Interviewer: How does a nanobody grip a helical surface where leucines lie among charged glutamates and lysines? That is the problem posed by this site on a four helix bundle protein from Candidatus Magasanikbacteria.

The target sequence: MGDKIYHSFTDLEVWQLAHELRLKVYLLSKYLPKFISNQITRSSASIGANIAEGYGRFHFQENIQYCRQARGSLEETKDHLLFIKDAQMINKISSIDHLIKICELLLPKLNGYISYLKHQKNN

The starting nanobody: QVQLVETGGGLVQAGGSLRLSCATSGFIFRLAYLGWYRQAPGKERELVASITSGGVTNYADSVKGRFTISRDNAKNTISLEMNSLKPDDTAVYYCNINEFLGDGSENWGQGTQVTVSS

Folding the sequences together gives this model.
Amino acid sequence: MGDKIYHSFTDLEVWQLAHELRLKVYLLSKYLPKFISNQITRSSASIGANIAEGYGRFHFQENIQYCRQARGSLEETKDHLLFIKDAQMINKISSIDHLIKICELLLPKLNGYISYLKHQKNN
Amino acid sequence: QVQLVETGGGLVQAGGSLRLSCATSGFIFRLAYLGWYRQAPGKERELVASITSGGVTNYADSVKGRFTISRDNAKNTISLEMNSLKPDDTAVYYCNINEFLGDGSENWGQGTQVTVSS
Repeated sequence: MGDKIYHSFTDLEVWQLAHELRLKVYLLSKYLPKFISNQITRSSASIGANIAEGYGRFHFQENIQYCRQARGSLEETKDHLLFIKDAQMINKISSIDHLIKICELLLPKLNGYISYLKHQKNN
Repeated sequence: QVQLVETGGGLVQAGGSLRLSCATSGFIFRLAYLGWYRQAPGKERELVASITSGGVTNYADSVKGRFTISRDNAKNTISLEMNSLKPDDTAVYYCNINEFLGDGSENWGQGTQVTVSS
């Protein structure tokens, strides 16, 4: 950060954690079969992208809708991770569990952010 | 080889402060999920505070507002500032890492005793 903290989606913990997940999925994807690598890269990228796009909207209702899409992509990403783990697609079980843990940390934070936005919309 | 060495424990009066430190080596520190746990006699080990590789923190409700976790990627150290200590904070404190793209084992230090007297 520079001398002045600016307000942007990059200040949001939900985006920061989504971005961390996206980066780590990218790193892990190099060890995965292409069909699932493409799917999980897309779903994990959509989490942060939807949070950022919603943040750029002027109306709280639009922001909430994008955050709900982000939540859907988060659950899809976790679903892919569970499949990769249970199908034993790679010999990196602890790294898969690491990513699942990030998904489990992000979900309640994202739910909290959506609740915050709902309260802001009604005020 | 992963190594974790906790320091900074001791005896302190209620209301006092301590700073725990964990020196680490042998893993990709910048990718790791890092935490402090504690275990009081007869109880399960519980999470006190954690910090992700991107700097997102999480705290147990019992310590929120009193404890601060930090990481120093340049020194490969994890710290826990503990303020307004209470007798209920008495426990052995452990640092822990969950590495990414490493050998995959959970790694724990030997722990440091914190005793808070009333």

Designer: It has to cover the nonpolar patches while leaving the charges with partners or water. Everything here rests on computation, so structures and outcomes alike are predicted, not measured. Numbering is sequential along each chain, with no antibody scheme.

Interviewer: Take T52→D/V56→I, in CDR2. Binder T52 touches target L17 and hydrogen-bonds to target E20, while V56 rests against target E13 and K109. Is the variant affinity-enhancing, affinity-reducing or neutral?

Designer: Strongly affinity-reducing, by prediction, so the start remains our reference, the best design so far. No reliable bound structure emerges. Aspartate may repel target E20, though this variant alone cannot separate the mutations.

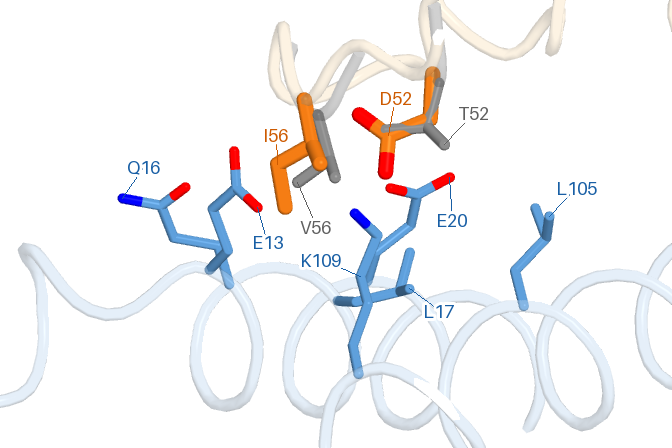
T52→D/V56→I overlaid on the reference pose, with old side chains gray, new ones orange, and target residues including E13, L17, E20 and K109 blue. Throughout, dashed lines are the polar contacts of just the one model drawn; some don't hold up in repeat predictions, and the text doesn't count them.

Interviewer: In CDR3, F100 contacts target K24, L27, S95, H98 and L99. Would F100→S be worth keeping?

Designer: No, predicted binding declines sharply, and the nanobody's placement becomes uncertain. Small, polar serine probably cannot replace a ring that covers so much surface.

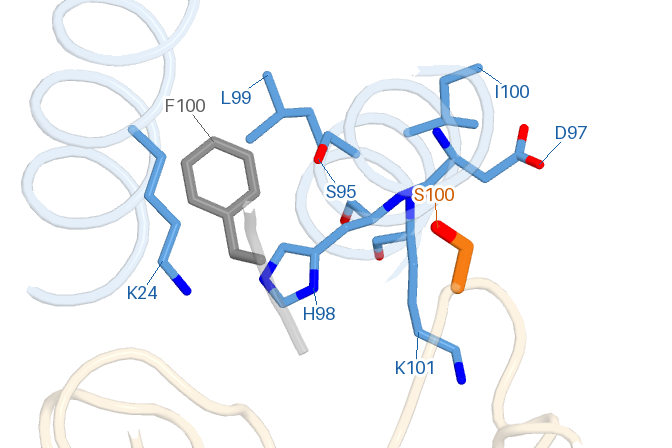
F100→S overlaid on the reference pose, near target K24, S95, H98 and L99.

Interviewer: Y33 in CDR1 lies against target K101 and L105, and binder V56 against target E13 and K109. What happens to affinity with Y33→L/V56→I?

Designer: Predicted affinity rises, and this becomes the reference. Binder L33 keeps only target K101, I56 adds target L17 to valine's contacts, and binder N58 now meets target L105. Isoleucine's extra carbon may improve nonpolar packing, but the gain belongs to the pair.

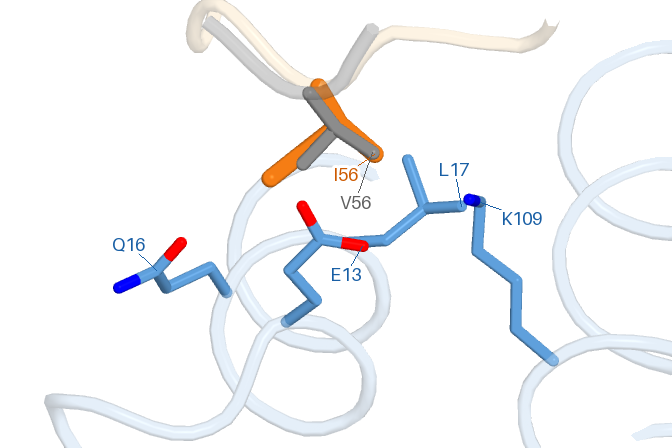
V56→I beside target E13, Q16, L17 and K109.

Interviewer: Binder I56 now touches target E13, L17 and K109, and N98 in CDR3 hydrogen-bonds to target H98 through backbone and side chain. Does I56→G/N98→D strengthen binding?

Designer: No, modelled binding gets much weaker, with no dependable arrangement to inspect. Glycine removes a packing side chain, and aspartate replaces a hydrogen-bond donor with a charge. Either could be responsible.

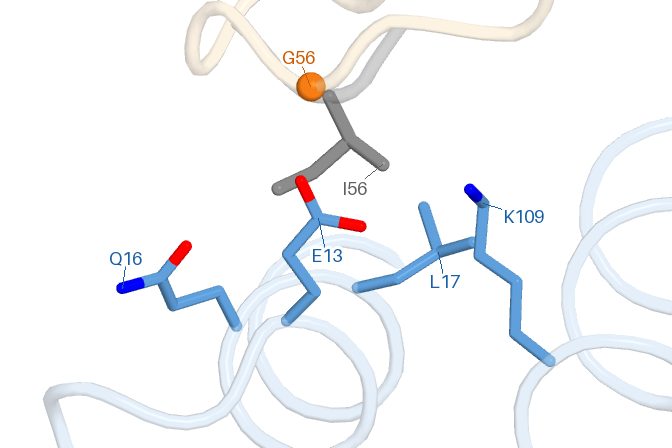
I56→G overlaid on the reference pose, near target E13, L17 and K109.

Interviewer: S53 in CDR2 hydrogen-bonds to target E20 and K24. Would S53→T make the binder worse or better?

Designer: Worse, in the prediction. Threonine makes the same hydrogen bonds, so the contacts don't explain the loss. Its added methyl may sit awkwardly in the loop.

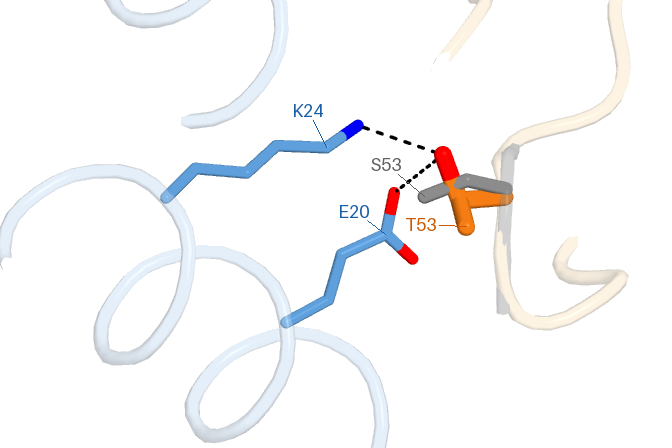
S53→T beside target E20 and K24.

Interviewer: S53→D/I56→F changes that serine along with the isoleucine touching target E13, L17 and K109. Would it be preferred over the reference?

Designer: No, the reference is predicted to bind far better. Binder D53 forms a salt bridge with target K24 but sits close to the target's negative E20. F56 touches target E13, Q16 and L17, leaving K109. Binder N98 gains a hydrogen bond to target S94's backbone, while binder L31 and G54 lose their backbone bonds to target K24 and E20, respectively. Repulsion and added bulk may both contribute.

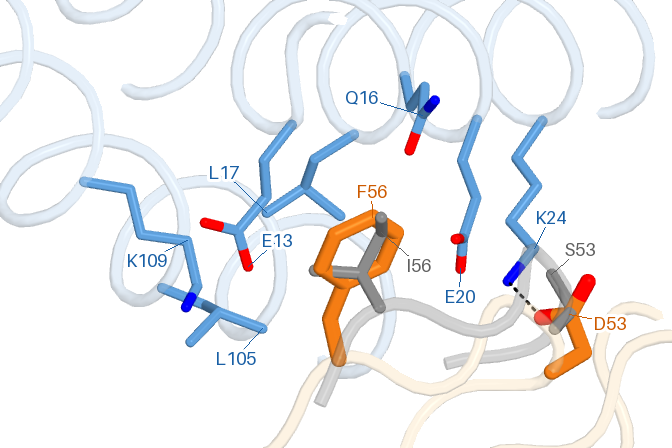
S53→D/I56→F among target E13, Q16, L17, E20 and K24.

Interviewer: Binder L33 leans on target K101. How would you classify L33→H?

Designer: As strongly affinity-reducing in the computation, which gives no trustworthy complex. Polar histidine may suit the lysine's hydrocarbon stem less well than leucine or tyrosine's larger ring does.

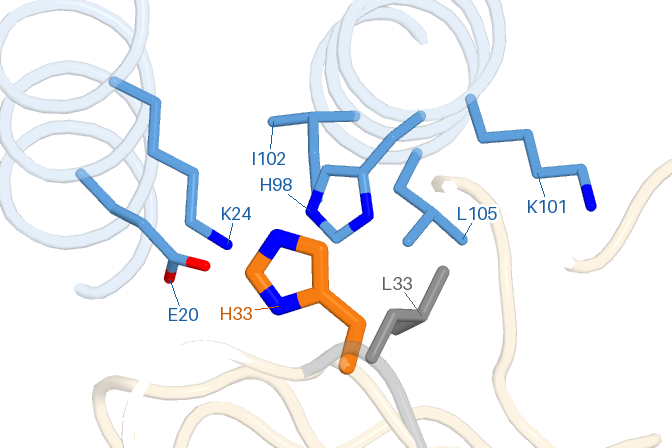
L33→H overlaid on the reference pose, near target H98, K101, I102 and L105.

Interviewer: S53→R/F100→V replaces the serine bonded to target E20 and K24, and the ring contacting target K24, L27, S95, H98 and L99. Is it worth adopting?

Designer: No, expected binding declines steeply, and the docking is unresolved. Arginine may be too long for serine's place and valine too small for the ring's, but their effects aren't separated.

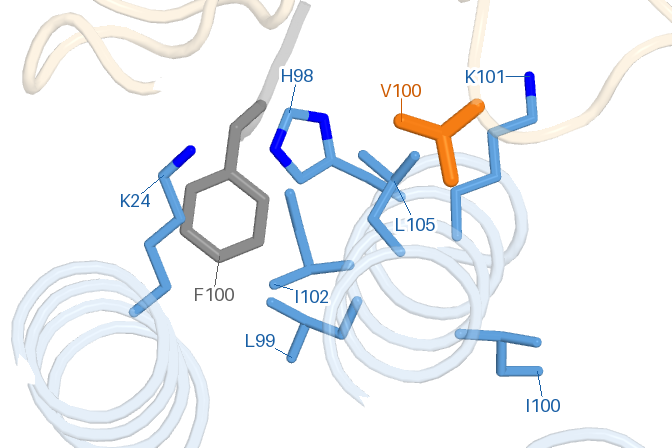
F100→V overlaid on the reference pose, near target K24, H98 and L99.

Interviewer: Binder T52 hydrogen-bonds to target E20, and E106 in CDR3 forms a salt bridge with target K101. What does T52→K/E106→M do to affinity?

Designer: Predicted affinity falls a long way, and no new contacts can be trusted. Lysine could complement target E20 in charge yet fail to fit, while methionine cannot keep the salt bridge. Either might account for the drop.

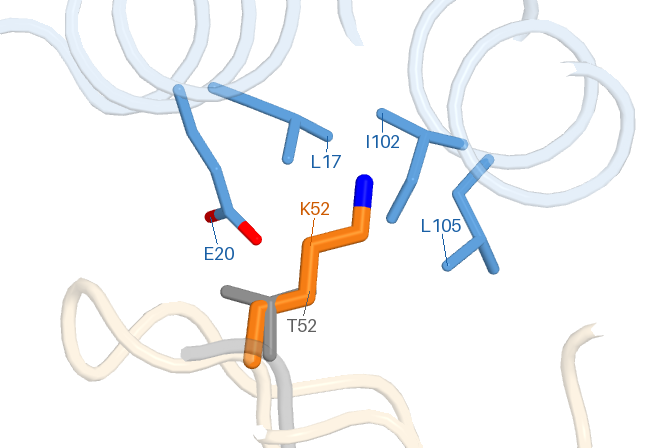
T52→K overlaid on the reference pose, near target L17, E20, I102 and L105.

Interviewer: The backbone of G54 in CDR2 bonds to target E20, and binder F100 covers the patch around target L27 and L99. Does G54→K/F100→E strengthen binding?

Designer: No, computed binding gets far weaker, without a settled binding mode. Glutamate probably suits that partly nonpolar patch poorly, and lysine may also crowd CDR2.

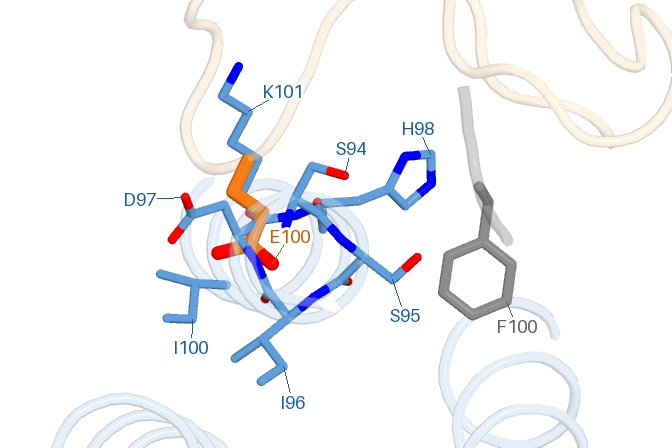
F100→E overlaid on the reference pose, near target S95, D97 and H98.

Interviewer: In CDR3, E99 only grazes target H98, while L101 touches target L27 and K92 and bonds through its backbone to target S95. Would E99→Q/L101→H make binding worse or better?

Designer: Much worse, as predicted, with the complex poorly defined. Losing leucine's nonpolar packing is a plausible cause, although removing glutamate's charge could matter too.

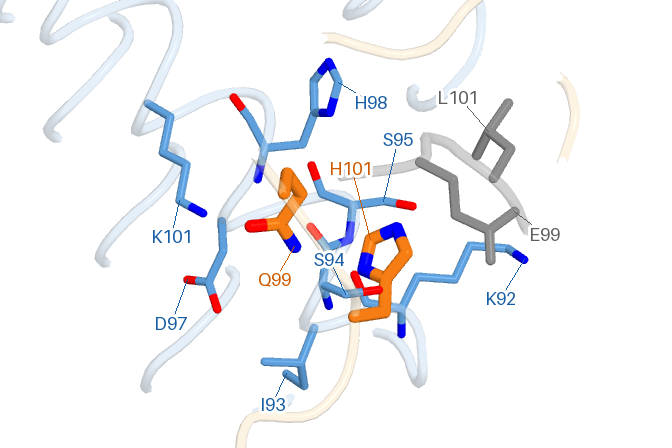
E99→Q/L101→H overlaid on the reference pose, near target K92, S95 and H98.

Interviewer: Binder A32, in CDR1, and binder E99 each just brush target H98. Would A32→Q/E99→Y be preferred?

Designer: No, the reference is expected to bind better. Binder Q32 still only skims target H98, and Y99 skims target S94, S95 and H98. Binder G104 loses its backbone hydrogen bond to target S94. The larger side chains seem to add little and may shift CDR3.

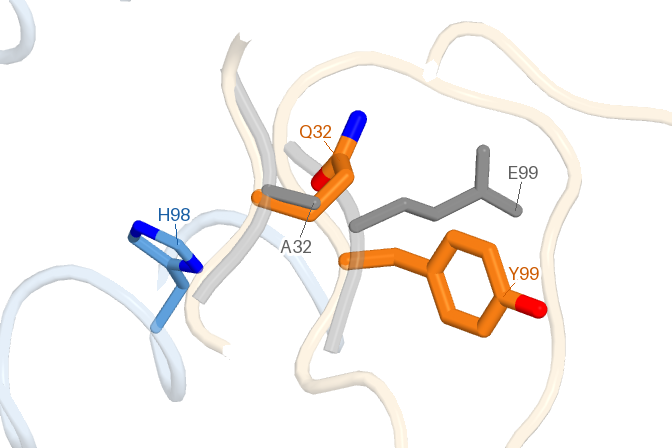
A32→Q/E99→Y beside target H98.

Interviewer: N98→E alters the binder asparagine that hydrogen-bonds to target H98. Enhancing, reducing or neutral?

Designer: Affinity-reducing, by prediction. Binder E98 lies against target H98 and gains a salt bridge with target K101, but the hydrogen bonds to the histidine disappear. The new charge pair apparently does not compensate.

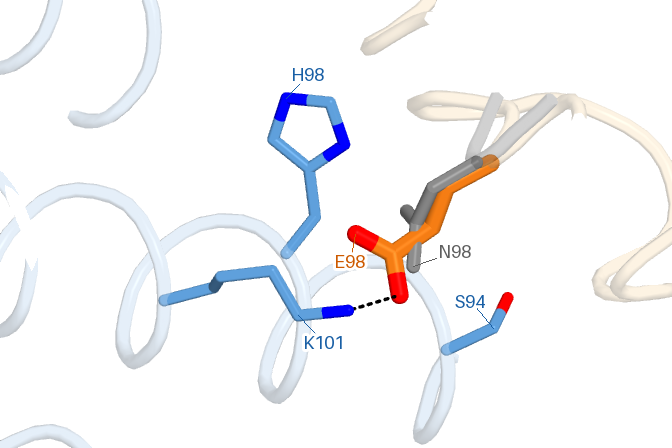
N98→E beside target S94, H98 and K101.

Interviewer: Binder T52 has its hydrogen bond to target E20. Would T52→G be worth keeping?

Designer: No, predicted binding declines greatly, and no convincing placement remains. Glycine removes the hydroxyl and may loosen the loop. A need for a compact, neutral donor here would also fit the variants carrying aspartate and lysine.

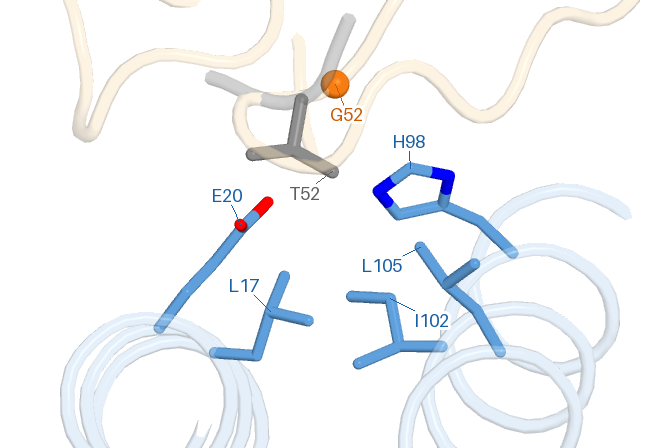
T52→G overlaid on the reference pose, near target L17, E20 and I102.

Interviewer: Binder G54 reaches target E20 through a backbone hydrogen bond. What happens to affinity with G54→S?

Designer: Modelled affinity rises, and this variant becomes the reference. Serine keeps the backbone bond, adds a side-chain hydrogen bond to target E20 and nestles against it. A small hydroxyl probably supplies another partner for the carboxylate without lysine's bulk.

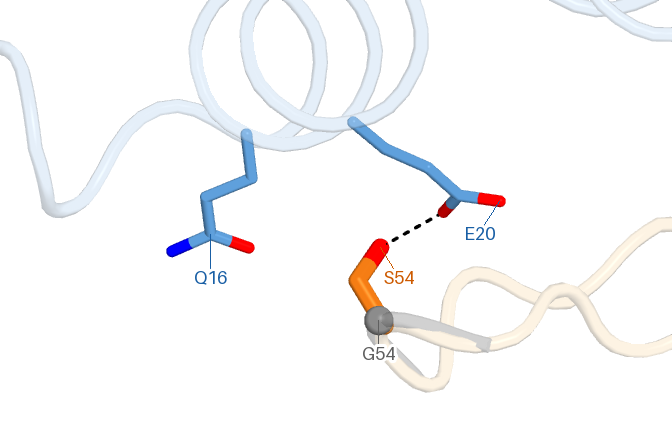
G54→S beside target Q16 and E20.

Interviewer: In this reference, binder N98 both rests against target H98 and hydrogen-bonds to it. Does N98→Q strengthen binding?

Designer: No, predicted binding gets weaker. Glutamine still touches the histidine but loses the hydrogen bonds. Like glutamate, it is one carbon longer than asparagine, which suggests that reach matters here.

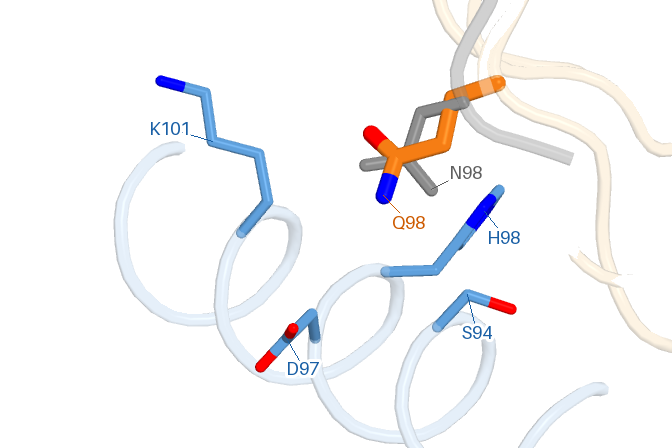
N98→Q beside target S94, D97, H98 and K101.

Interviewer: Which design is best overall?

Designer: The one carrying Y33→L/G54→S/V56→I. It is predicted to bind far better than the start, with moderate confidence in the modelled interface.

Its sequence: QVQLVETGGGLVQAGGSLRLSCATSGFIFRLALLGWYRQAPGKERELVASITSSGITNYADSVKGRFTISRDNAKNTISLEMNSLKPDDTAVYYCNINEFLGDGSENWGQGTQVTVSS

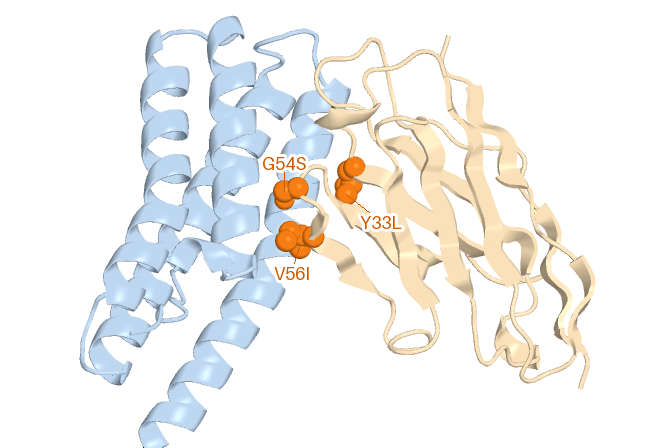
The final complex, with the target pale blue, the binder pale orange and the side chains from Y33→L/G54→S/V56→I as orange spheres.

Interviewer: What does this target want from a binder?

Designer: The predictions favor small hydroxyl side chains around target E20, supplied by binder T52, S53 and S54. Binder S53 and the backbone of L31 also bond to target K24. Alongside them, the favored design has aliphatic packing, with I56 against target E13, L17 and K109, and L33 against target K101 and L105, though those two mutations are supported only as a pair.

In CDR3, the predictions favor F100's large nonpolar ring on the patch around target L27 and L99, and N98's short amide at target H98. Binder L101 adds packing against target L27 and K92, but its role isn't isolated.

They argue against glycine at binder position 52, threonine at 53, histidine at 33, a longer side chain at 98 and a small polar one at 100. Every variant placing a charge at 52, 53 or 54 also fares far worse, though each carries another mutation. Here a new salt bridge is no assurance of better predicted binding when existing hydrogen bonds are lost.